# Editing a nanobody against an O-methyltransferase

The target is an O-methyltransferase from a Pseudomonadota bacterium.

Target sequence: MRERLVSADRWGINISANEGKIIQFLISLAKAKKIVEVGTLFGYSTVWIARSLPIDGRVWTIERDHEAVRQARKGFEGCGVAEKIVQLEGEAVDLLNGLSAQGPFDMIFIDANKSAYPQYLEWAADHIRPGGLIIADNTLLGGHVAADEKPESLSRAQYTEMRRFNDLIANDARFFGTILPTDEGLTVAIRR

Starting nanobody, numbered sequentially rather than by an antibody scheme: QVQLVESGGGLVQPGGSLRLSCVASGFTISNFIMNWFRQAPGKEREFVAGVNSKGDETYYADSVKGRFTVSRDDAKNTVYLQMNSLKPEDTGVYYCKRFITETSGPLWGQGTQVTVSS

Folding the sequences together gives this model.
């Protein structure tokens, strides 16, 4: 757990408890041991994942921001889960390519650069085992992904590539997936 | 038009070596991550080795690390896989793959057969 939250019970209130529990439920259901996370941020979801792993489980988590990586590491150590977490600092597509050597994996959790979601999905198609899970957060982009017009608040790349990601999940034979109706949309797919 | 063509496969004894080539046509391999996969009969296609777009990082599955070397020659539009100390478990069809970018989709070659047998 984060160092600041060890002394207080507010941790569950300050994190999306539903998302954390959904992730833990899916990890259990899939019996996932080797998990890739794209987008560490604060490390909150990373801790939820790590606490759900069996004794021989591991999560590789990717973040490009050096200061965020440094602060998340302190939190992982303070929560006693650091031995299950491998932090990778840098650009996600490059680091995923490097992770190919550690594959195959049981699950990928994507919550990062929206314009790169199709690239993360293609990597997952190659490196998540058959029957493994692909989880992506914020795939509805506040409802805009279904619109026929790009709203001004989204970059062209974000709009186009998220629609491409959703089309692949829906139509590509390598996947069997749906979007759970969370506030931001949570895609859950099985790699066939 | 746009294709990857692997060559250099064949029958080799355990402990032997082969060098595979993957030649690209219809596009240039510069700016693409290039990977090698293999598939034994009745098994899933598995990652073997990869090289990043700049050519300065290479990656290997544990089963081949120390025995195989991937490289690229962008001037010849070609990716190589040097395979040394070959084992029977290296038998399979070896595929070259161009990884997806924002502007270009993934691309697989047709594969080249490698058989390691006494």
């Amino acid at each position: 757990m984060r160092e600041r939250l060890v002394s207080a019970d507010r941790w569950g209130i300050n994190i999306s408890a539903n998302e954390g529990k959904i992730i833990q439920f899916l990890i259990s259901l899939a019996k996932a041991k080797k998990i890739v996370e794209v987008g560490t941020l604060f490390g909150y979801s990373t801790v939820w994942i790590a606490r759900s792993l069996p004794i021989d489980g591991r999560v590789w988590t990717i973040e490009r921001d050096h200061e965020a990586v440094r602060q998340a590491r302190k939190g992982f150590e303070g929560c006693g889960v650091a031995e299950k977490i491998v932090q990778l600092e840098g650009e996600a597509v490059d680091l995923l390519n490097g992770l190919s050597a550690q594959g195959p994996f049981d699950m990928i959790f994507i919550d990062a650069n929206k314009s790169a979601y199709p690239q993360y999905l293609e990597w997952a198609a190659d490196h998540i085992r058959p029957g493994g899970l692909i989880i992506a957060d914020n795939t509805l982009l506040g409802g805009h992904v279904a619109a026929d017009e790009k709203p001004e608040s989204l970059s062209r790349a974000q709009y186009t590539e998220m629609r491409r990601f959703n089309d692949l999940i829906a139509n590509d034979a390598r996947f069997f997936g749906t979007i759970l109706p969370t506030d931001e949309g949570l895609t859950v797919a099985i790699r066939r | 038009q746009v294709q990857l063509v692997e060559s250099g496969g064949g029958l080799v004894q355990p402990g032997g070596s082969l060098r595979l080539s993957c030649v690209a046509s219809g596009f240039t391999i510069s700016n693409f991550i290039m990977n090698w996969f293999r598939q034994a009969p009745g098994k899933e296609r598995e990652f073997v080795a990869g090289v990043n777009s700049k050519g300065d990082e290479t990656y290997y599955a544990d089963s081949v690390k120390g025995r195989f070397t991937v490289s690229r020659d962008d001037a010849k539009n070609t990716v190589y896989l040097q395979m040394n100390s070959l084992k029977p478990e290296d038998t399979g069809v070896y595929y070259c793959k161009r990884f997806i970018t924002e502007t270009s989709g993934p691309l697989w070659g047709q594969g080249t057969q490698v058989t390691v047998s006494s």

All structures and outcomes here come from computational prediction, not from experiment.

## E102S

What happens when the binder's CDR3 trades Glu102 for serine? The predicted effect is neutral, so the starting design remains the baseline. Glutamate only grazes target Ser115, Gln119, Glu161 and Arg164, and serine still brushes Gln119 and Arg164. There seems to be little to lose.

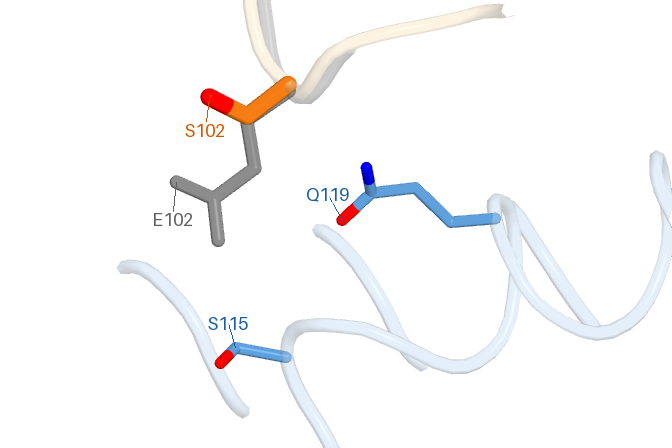
E102S near target Ser115 and Gln119, with the old side chain gray, the new one orange and target residues blue. Dashes in these pictures mark polar contacts in a single prediction; the description keeps to bonds found in a majority of the models.

## I100P

How does proline fare in place of CDR3's Ile100? This mutant has a strongly negative predicted effect. Isoleucine rests against target Gln119 and Glu122 and makes a backbone hydrogen bond to Gln119. With proline, no reliable binding arrangement emerges, perhaps because its ring restricts the loop in this sequence.

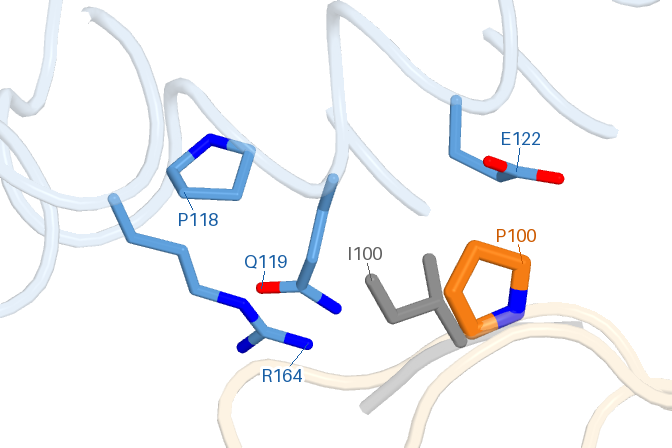
I100P overlaid on the baseline pose, near target Pro118, Gln119, Glu122 and Arg164.

## S53R

What does arginine do at CDR2 position 53? The predicted effect is negligible, and the baseline stays. Serine has no stable partner, whereas the long, positively charged arginine forms a salt bridge with target Asp94. However, binder Ile100 loses its hydrogen bond to target Gln119, which may cancel the gain.

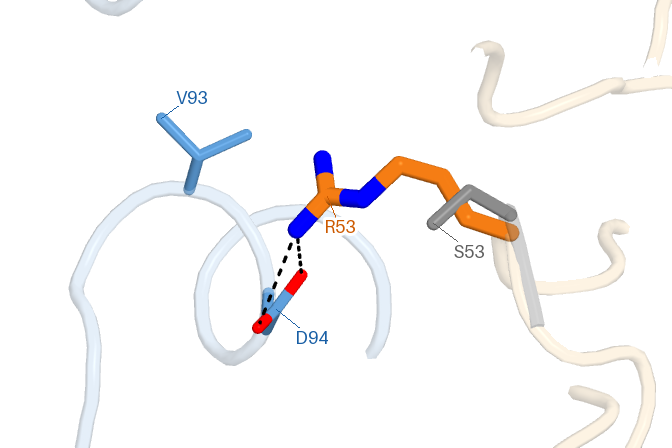
S53R beside target Val93 and Asp94.

## S53R + I100P + E102S

And if those three edits come together? The predicted effect is positive, and this mutant becomes the baseline. Arg53 pairs with target Asp94, Pro100 retains isoleucine's packing and backbone hydrogen bond, and Ser102 merely skims target Gln119. Binder Lys97 now also packs against its salt-bridge partners, target Glu122 and Asp126. No edit helps alone, so the benefit appears to depend on combining them.

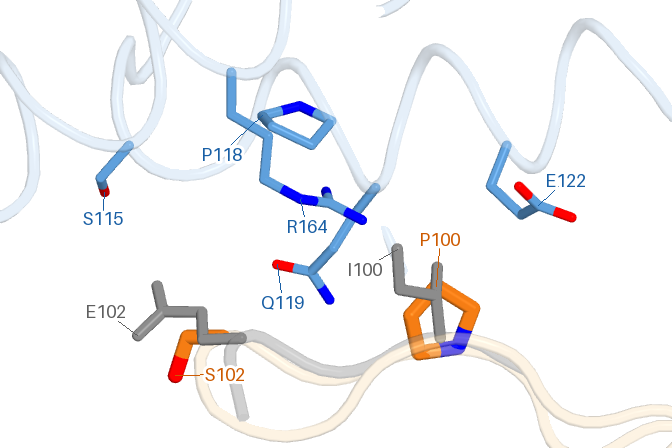
I100P and E102S near target Ser115, Pro118, Gln119, Glu122 and Arg164.

## S102Q

What follows from lengthening Ser102 to glutamine? The predicted effect is sharply negative. Glutamine reaches beyond target Gln119 to Asn113, Ser115 and Ala116, but touches them all only lightly. The binder shifts, losing Arg53's salt bridge and some packing by Lys97 and Pro100. Size alone is an incomplete explanation, since the starting design tolerates glutamate here.

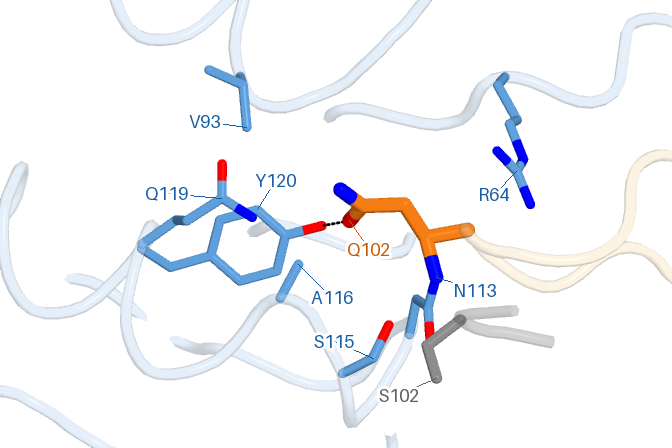
S102Q with the old binder laid onto the new pose, near target residues including Asn113, Ser115, Ala116 and Gln119.

## P106G

How does glycine compare with CDR3's Pro106? Its predicted effect is strongly negative. Proline lies against target Glu122, while glycine makes no lasting contact. The pose moves, and binder Lys97, Phe99 and Pro100 each lose some packing. The rigid ring may brace the loop as well as touch the target.

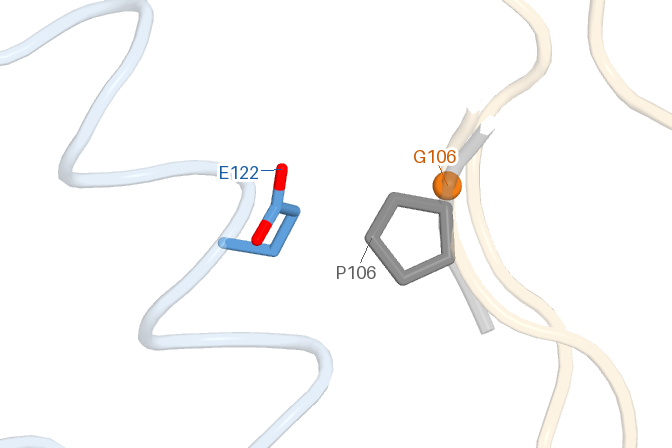
P106G beside target Glu122.

## R53Y + F99L + P106A

What comes of tyrosine in CDR2 with leucine and alanine in CDR3? A large negative effect is predicted, with no credible pose. The edits remove Arg53's charge opposite target Asp94, Pro106's ring beside target Glu122, and Phe99's aromatic ring against target Val93, Gln119, Glu122 and Trp123. Any of these losses could contribute.

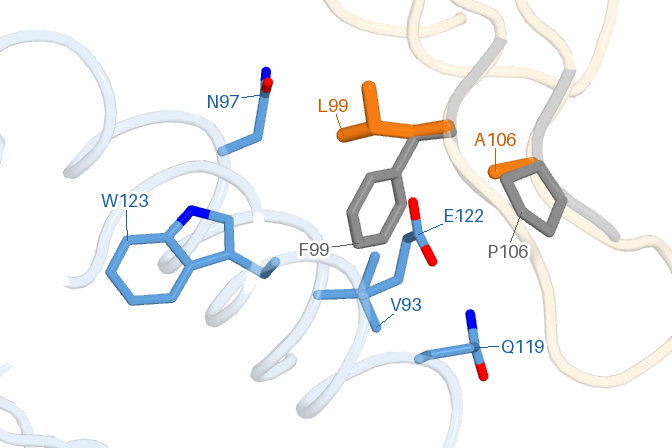
F99L and P106A overlaid on the baseline pose, near target Val93, Asn97, Gln119, Glu122 and Trp123.

## I33A

What if CDR1's Ile33 shrinks to alanine? The predicted effect is heavily negative. Isoleucine covers target Val93 and Asn97, but alanine scarcely reaches Asn97. Binder Phe99 picks up contact with that asparagine, while binder Lys97 loses packing and its salt bridge to target Glu122. Isoleucine's bulk probably helps seat the neighboring CDR3.

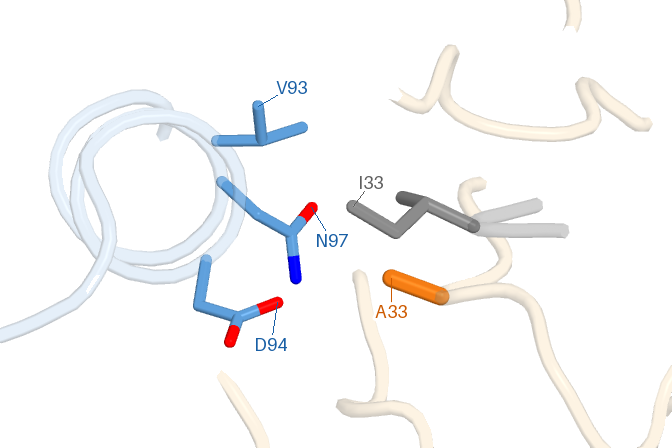
I33A near target Val93, Asp94 and Asn97.

## R53S + F99A + T101D

How does the binder respond to serine at 53, alanine at 99 and aspartate at 101? The predicted effect is strongly negative, and its placement becomes uncertain. Serine cannot form the salt bridge to target Asp94, and alanine lacks Phe99's broad packing surface. Aspartate replaces a CDR3 threonine that hardly meets target Gln119, adding negative charge near an acidic patch. Their individual costs cannot be separated.

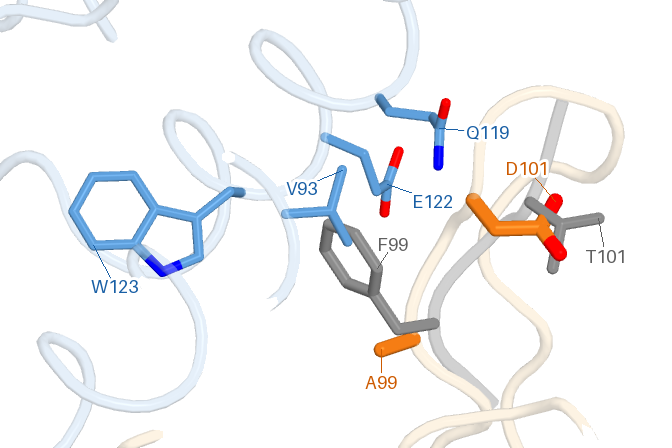
F99A and T101D overlaid on the baseline pose, near target Val93, Gln119, Glu122 and Trp123.

## N35D + Y59R + S102I

What results from new charges in CDR1 and CDR2, plus isoleucine in CDR3? For this mutant the predicted effect is very negative, leaving no dependable pose. In the baseline, Asn35 and Ser102 only brush the target, while Tyr59 lies on target Asn97 and Gly98. Flexible arginine may be a poor substitute for that flat ring, though the other edits could matter too.

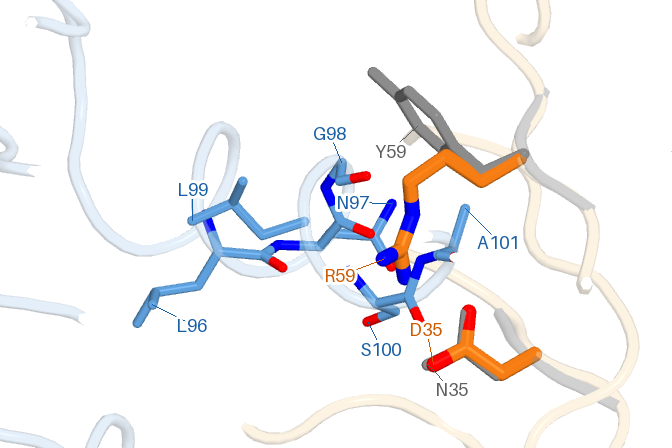
Y59R and N35D overlaid on the baseline pose, near target Leu96 through Ala101.

## I33A + F99W + P100F

What happens when alanine at 33 accompanies larger rings at 99 and 100? The predicted effect is strongly negative. Ala33 again barely reaches target Asn97. Trp99 hydrogen-bonds to the backbone of target Val93 and contacts Leu96, Asn97, Trp123 and His127. Phe100 meets target Val93, Gln119 and Trp123 but lacks Pro100's hydrogen bond. The binder shifts, and its Phe37, Phe47 and Tyr59 each lose a contact, so the new interactions apparently come at the expense of established ones.

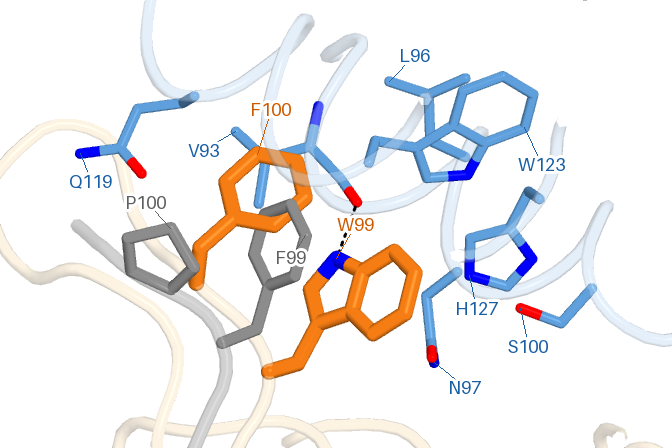
F99W and P100F among target residues including Val93, Leu96, Asn97, Gln119, Trp123 and His127.

## N52D + Y59W + F99Y

How do two aromatic swaps and a CDR2 aspartate perform? Together they have a large negative predicted effect and yield no convincing pose. Asn52 only grazes target Asn97, and aspartate adds charge there. Tryptophan enlarges the ring on target Asn97 and Gly98, while tyrosine adds a hydroxyl near target Val93 and Trp123. Aromatic character alone may not be enough, but no single edit can be blamed.

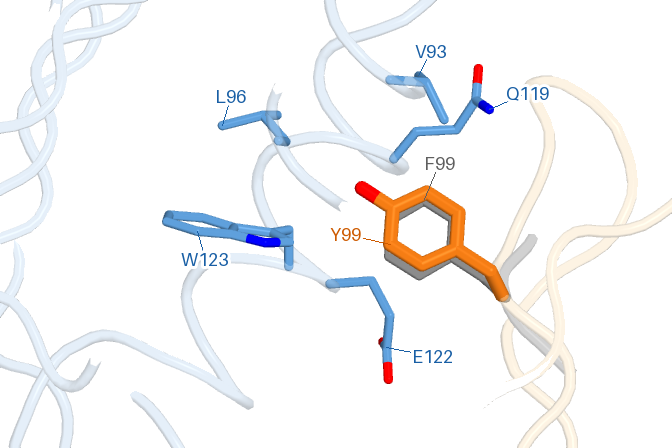
F99Y overlaid on the baseline pose, near target Val93, Leu96, Gln119, Glu122 and Trp123.

## N35K + P100Q + S102Y

What about lysine at 35, glutamine at 100 and tyrosine at 102? The predicted effect is severely negative, and the complex has no well-defined arrangement. Larger side chains replace Asn35 and Ser102, which lightly touch target Asn97 and Gln119, respectively. Pro100's ring against target Gln119 and Glu122 also goes. Crowding or a changed loop shape could be responsible.

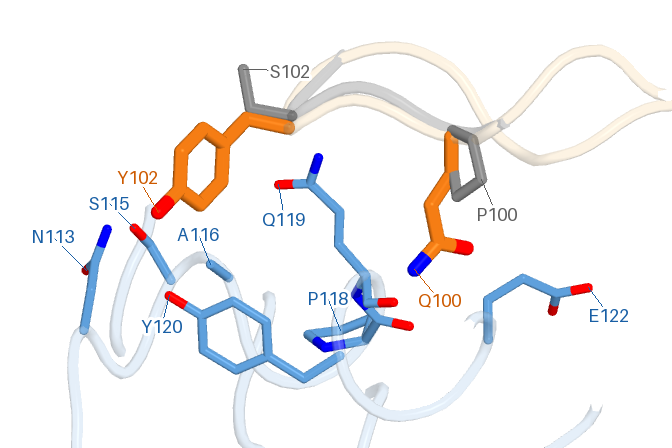
S102Y and P100Q overlaid on the baseline pose, near target residues including Ser115, Gln119, Tyr120 and Glu122.

## F99T

What does threonine at 99 do by itself? A strongly negative effect is predicted, with no trustworthy pose. Small, polar threonine is unlikely to span target Val93, Gln119, Glu122 and Trp123 as phenylalanine does. This mutant isolates the position and suggests that the ring is a central anchor.

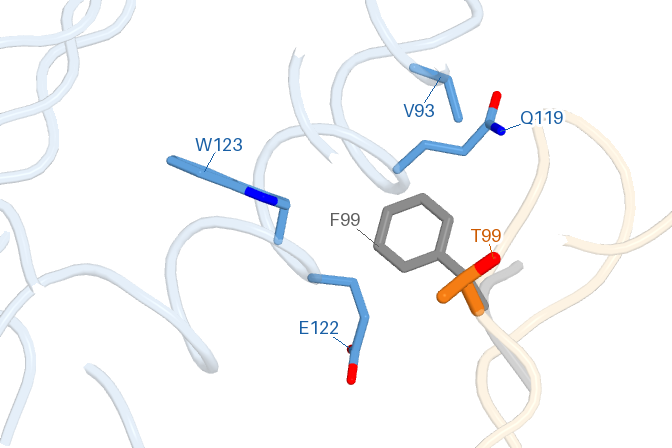
F99T overlaid on the baseline pose, near target Val93, Gln119, Glu122 and Trp123.

## Y59F + F99L + T101H

How do phenylalanine at 59, leucine at 99 and histidine at 101 compare with the baseline? Their predicted effect is strongly negative, and the pose is unresolved. The ring on target Asn97 and Gly98 loses its hydroxyl, and histidine adds bulk near target Gln119. Leucine stays hydrophobic but lacks Phe99's flat face, a plausible though unisolated cause.

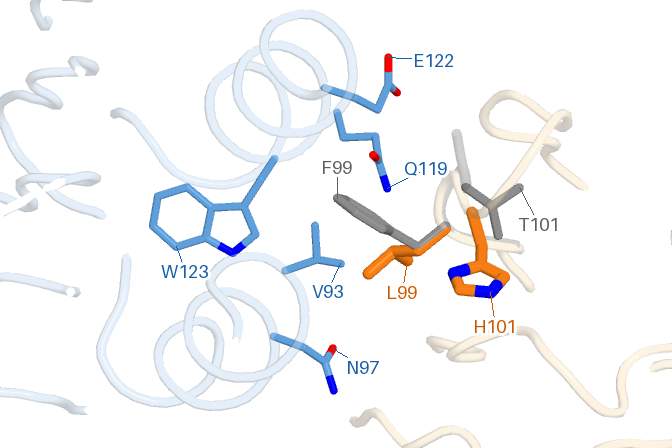
F99L and T101H overlaid on the baseline pose, near target Val93, Asn97, Gln119, Glu122 and Trp123.

## D56N

What happens when CDR2's Asp56 becomes asparagine? The predicted effect is positive, making this mutant the baseline. Neither residue touches the target consistently, so contacts do not explain the gain. Removing a negative charge might ease the approach to an acidic surface.

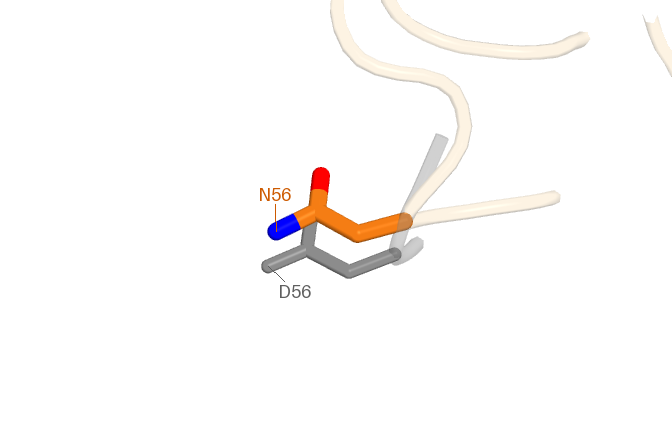
D56N, with no target residue close enough to be drawn.

## R53S + N56D + P106S

What if positions 53 and 56 revert while Pro106 becomes serine? The predicted effect is strongly negative, with no secure pose, and the baseline stands. The mutant gives up the arginine paired with target Asp94 and the proline resting on target Glu122, and regains a negative charge. All three changes may contribute.

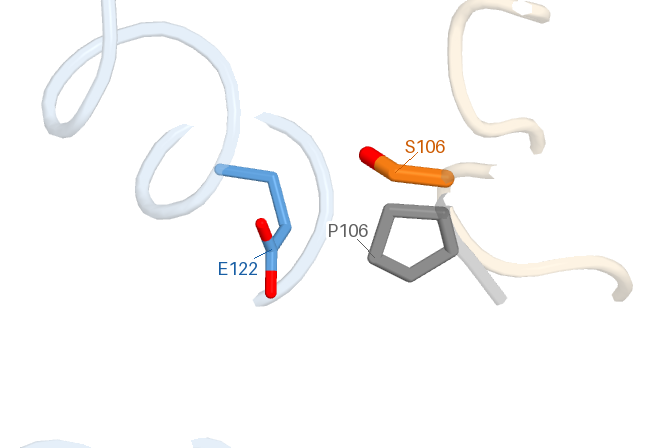
P106S beside target Glu122.

## What this target wants from a binder

The best design carries S53R + D56N + I100P + E102S. Its modelled interface is confident, and the predicted effect relative to the start is strongly positive.

Final sequence: QVQLVESGGGLVQPGGSLRLSCVASGFTISNFIMNWFRQAPGKEREFVAGVNRKGNETYYADSVKGRFTVSRDDAKNTVYLQMNSLKPEDTGVYYCKRFPTSTSGPLWGQGTQVTVSS

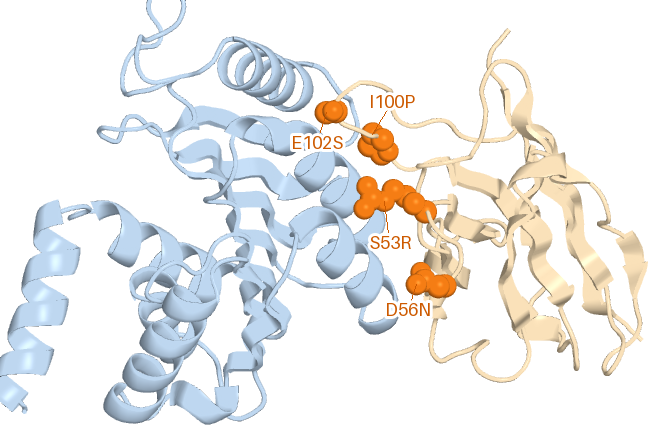
The final complex, with the target pale blue, the binder pale orange and side chains that differ from the start as orange spheres.

The predictions favor firm packing across the target's helices. Binder Phe99 spans target Val93, Gln119, Glu122 and Trp123, and every mutant replacing it fares much worse. A bulky hydrophobic Ile33 and aromatic Tyr59 cover target Asn97. In the framework, which is never edited, Phe37 and Phe47 meet target His127 and nearby residues, while Glu44 pairs with target Arg191.

They also favor positive charges facing the target's acids: binder Lys97 at target Glu122 and Asp126, and binder Arg53 at target Asp94. Neutral asparagine is preferred over aspartate at binder position 56. In CDR3, rigid Pro106 is favored, whereas Pro100 helps only as part of the combination with Arg53 and Ser102.

The predictions argue against shrinking binder Ile33 or Phe99, loosening position 106 with glycine, placing glutamine at 102, and adding contacts that pull the binder away from its existing ones.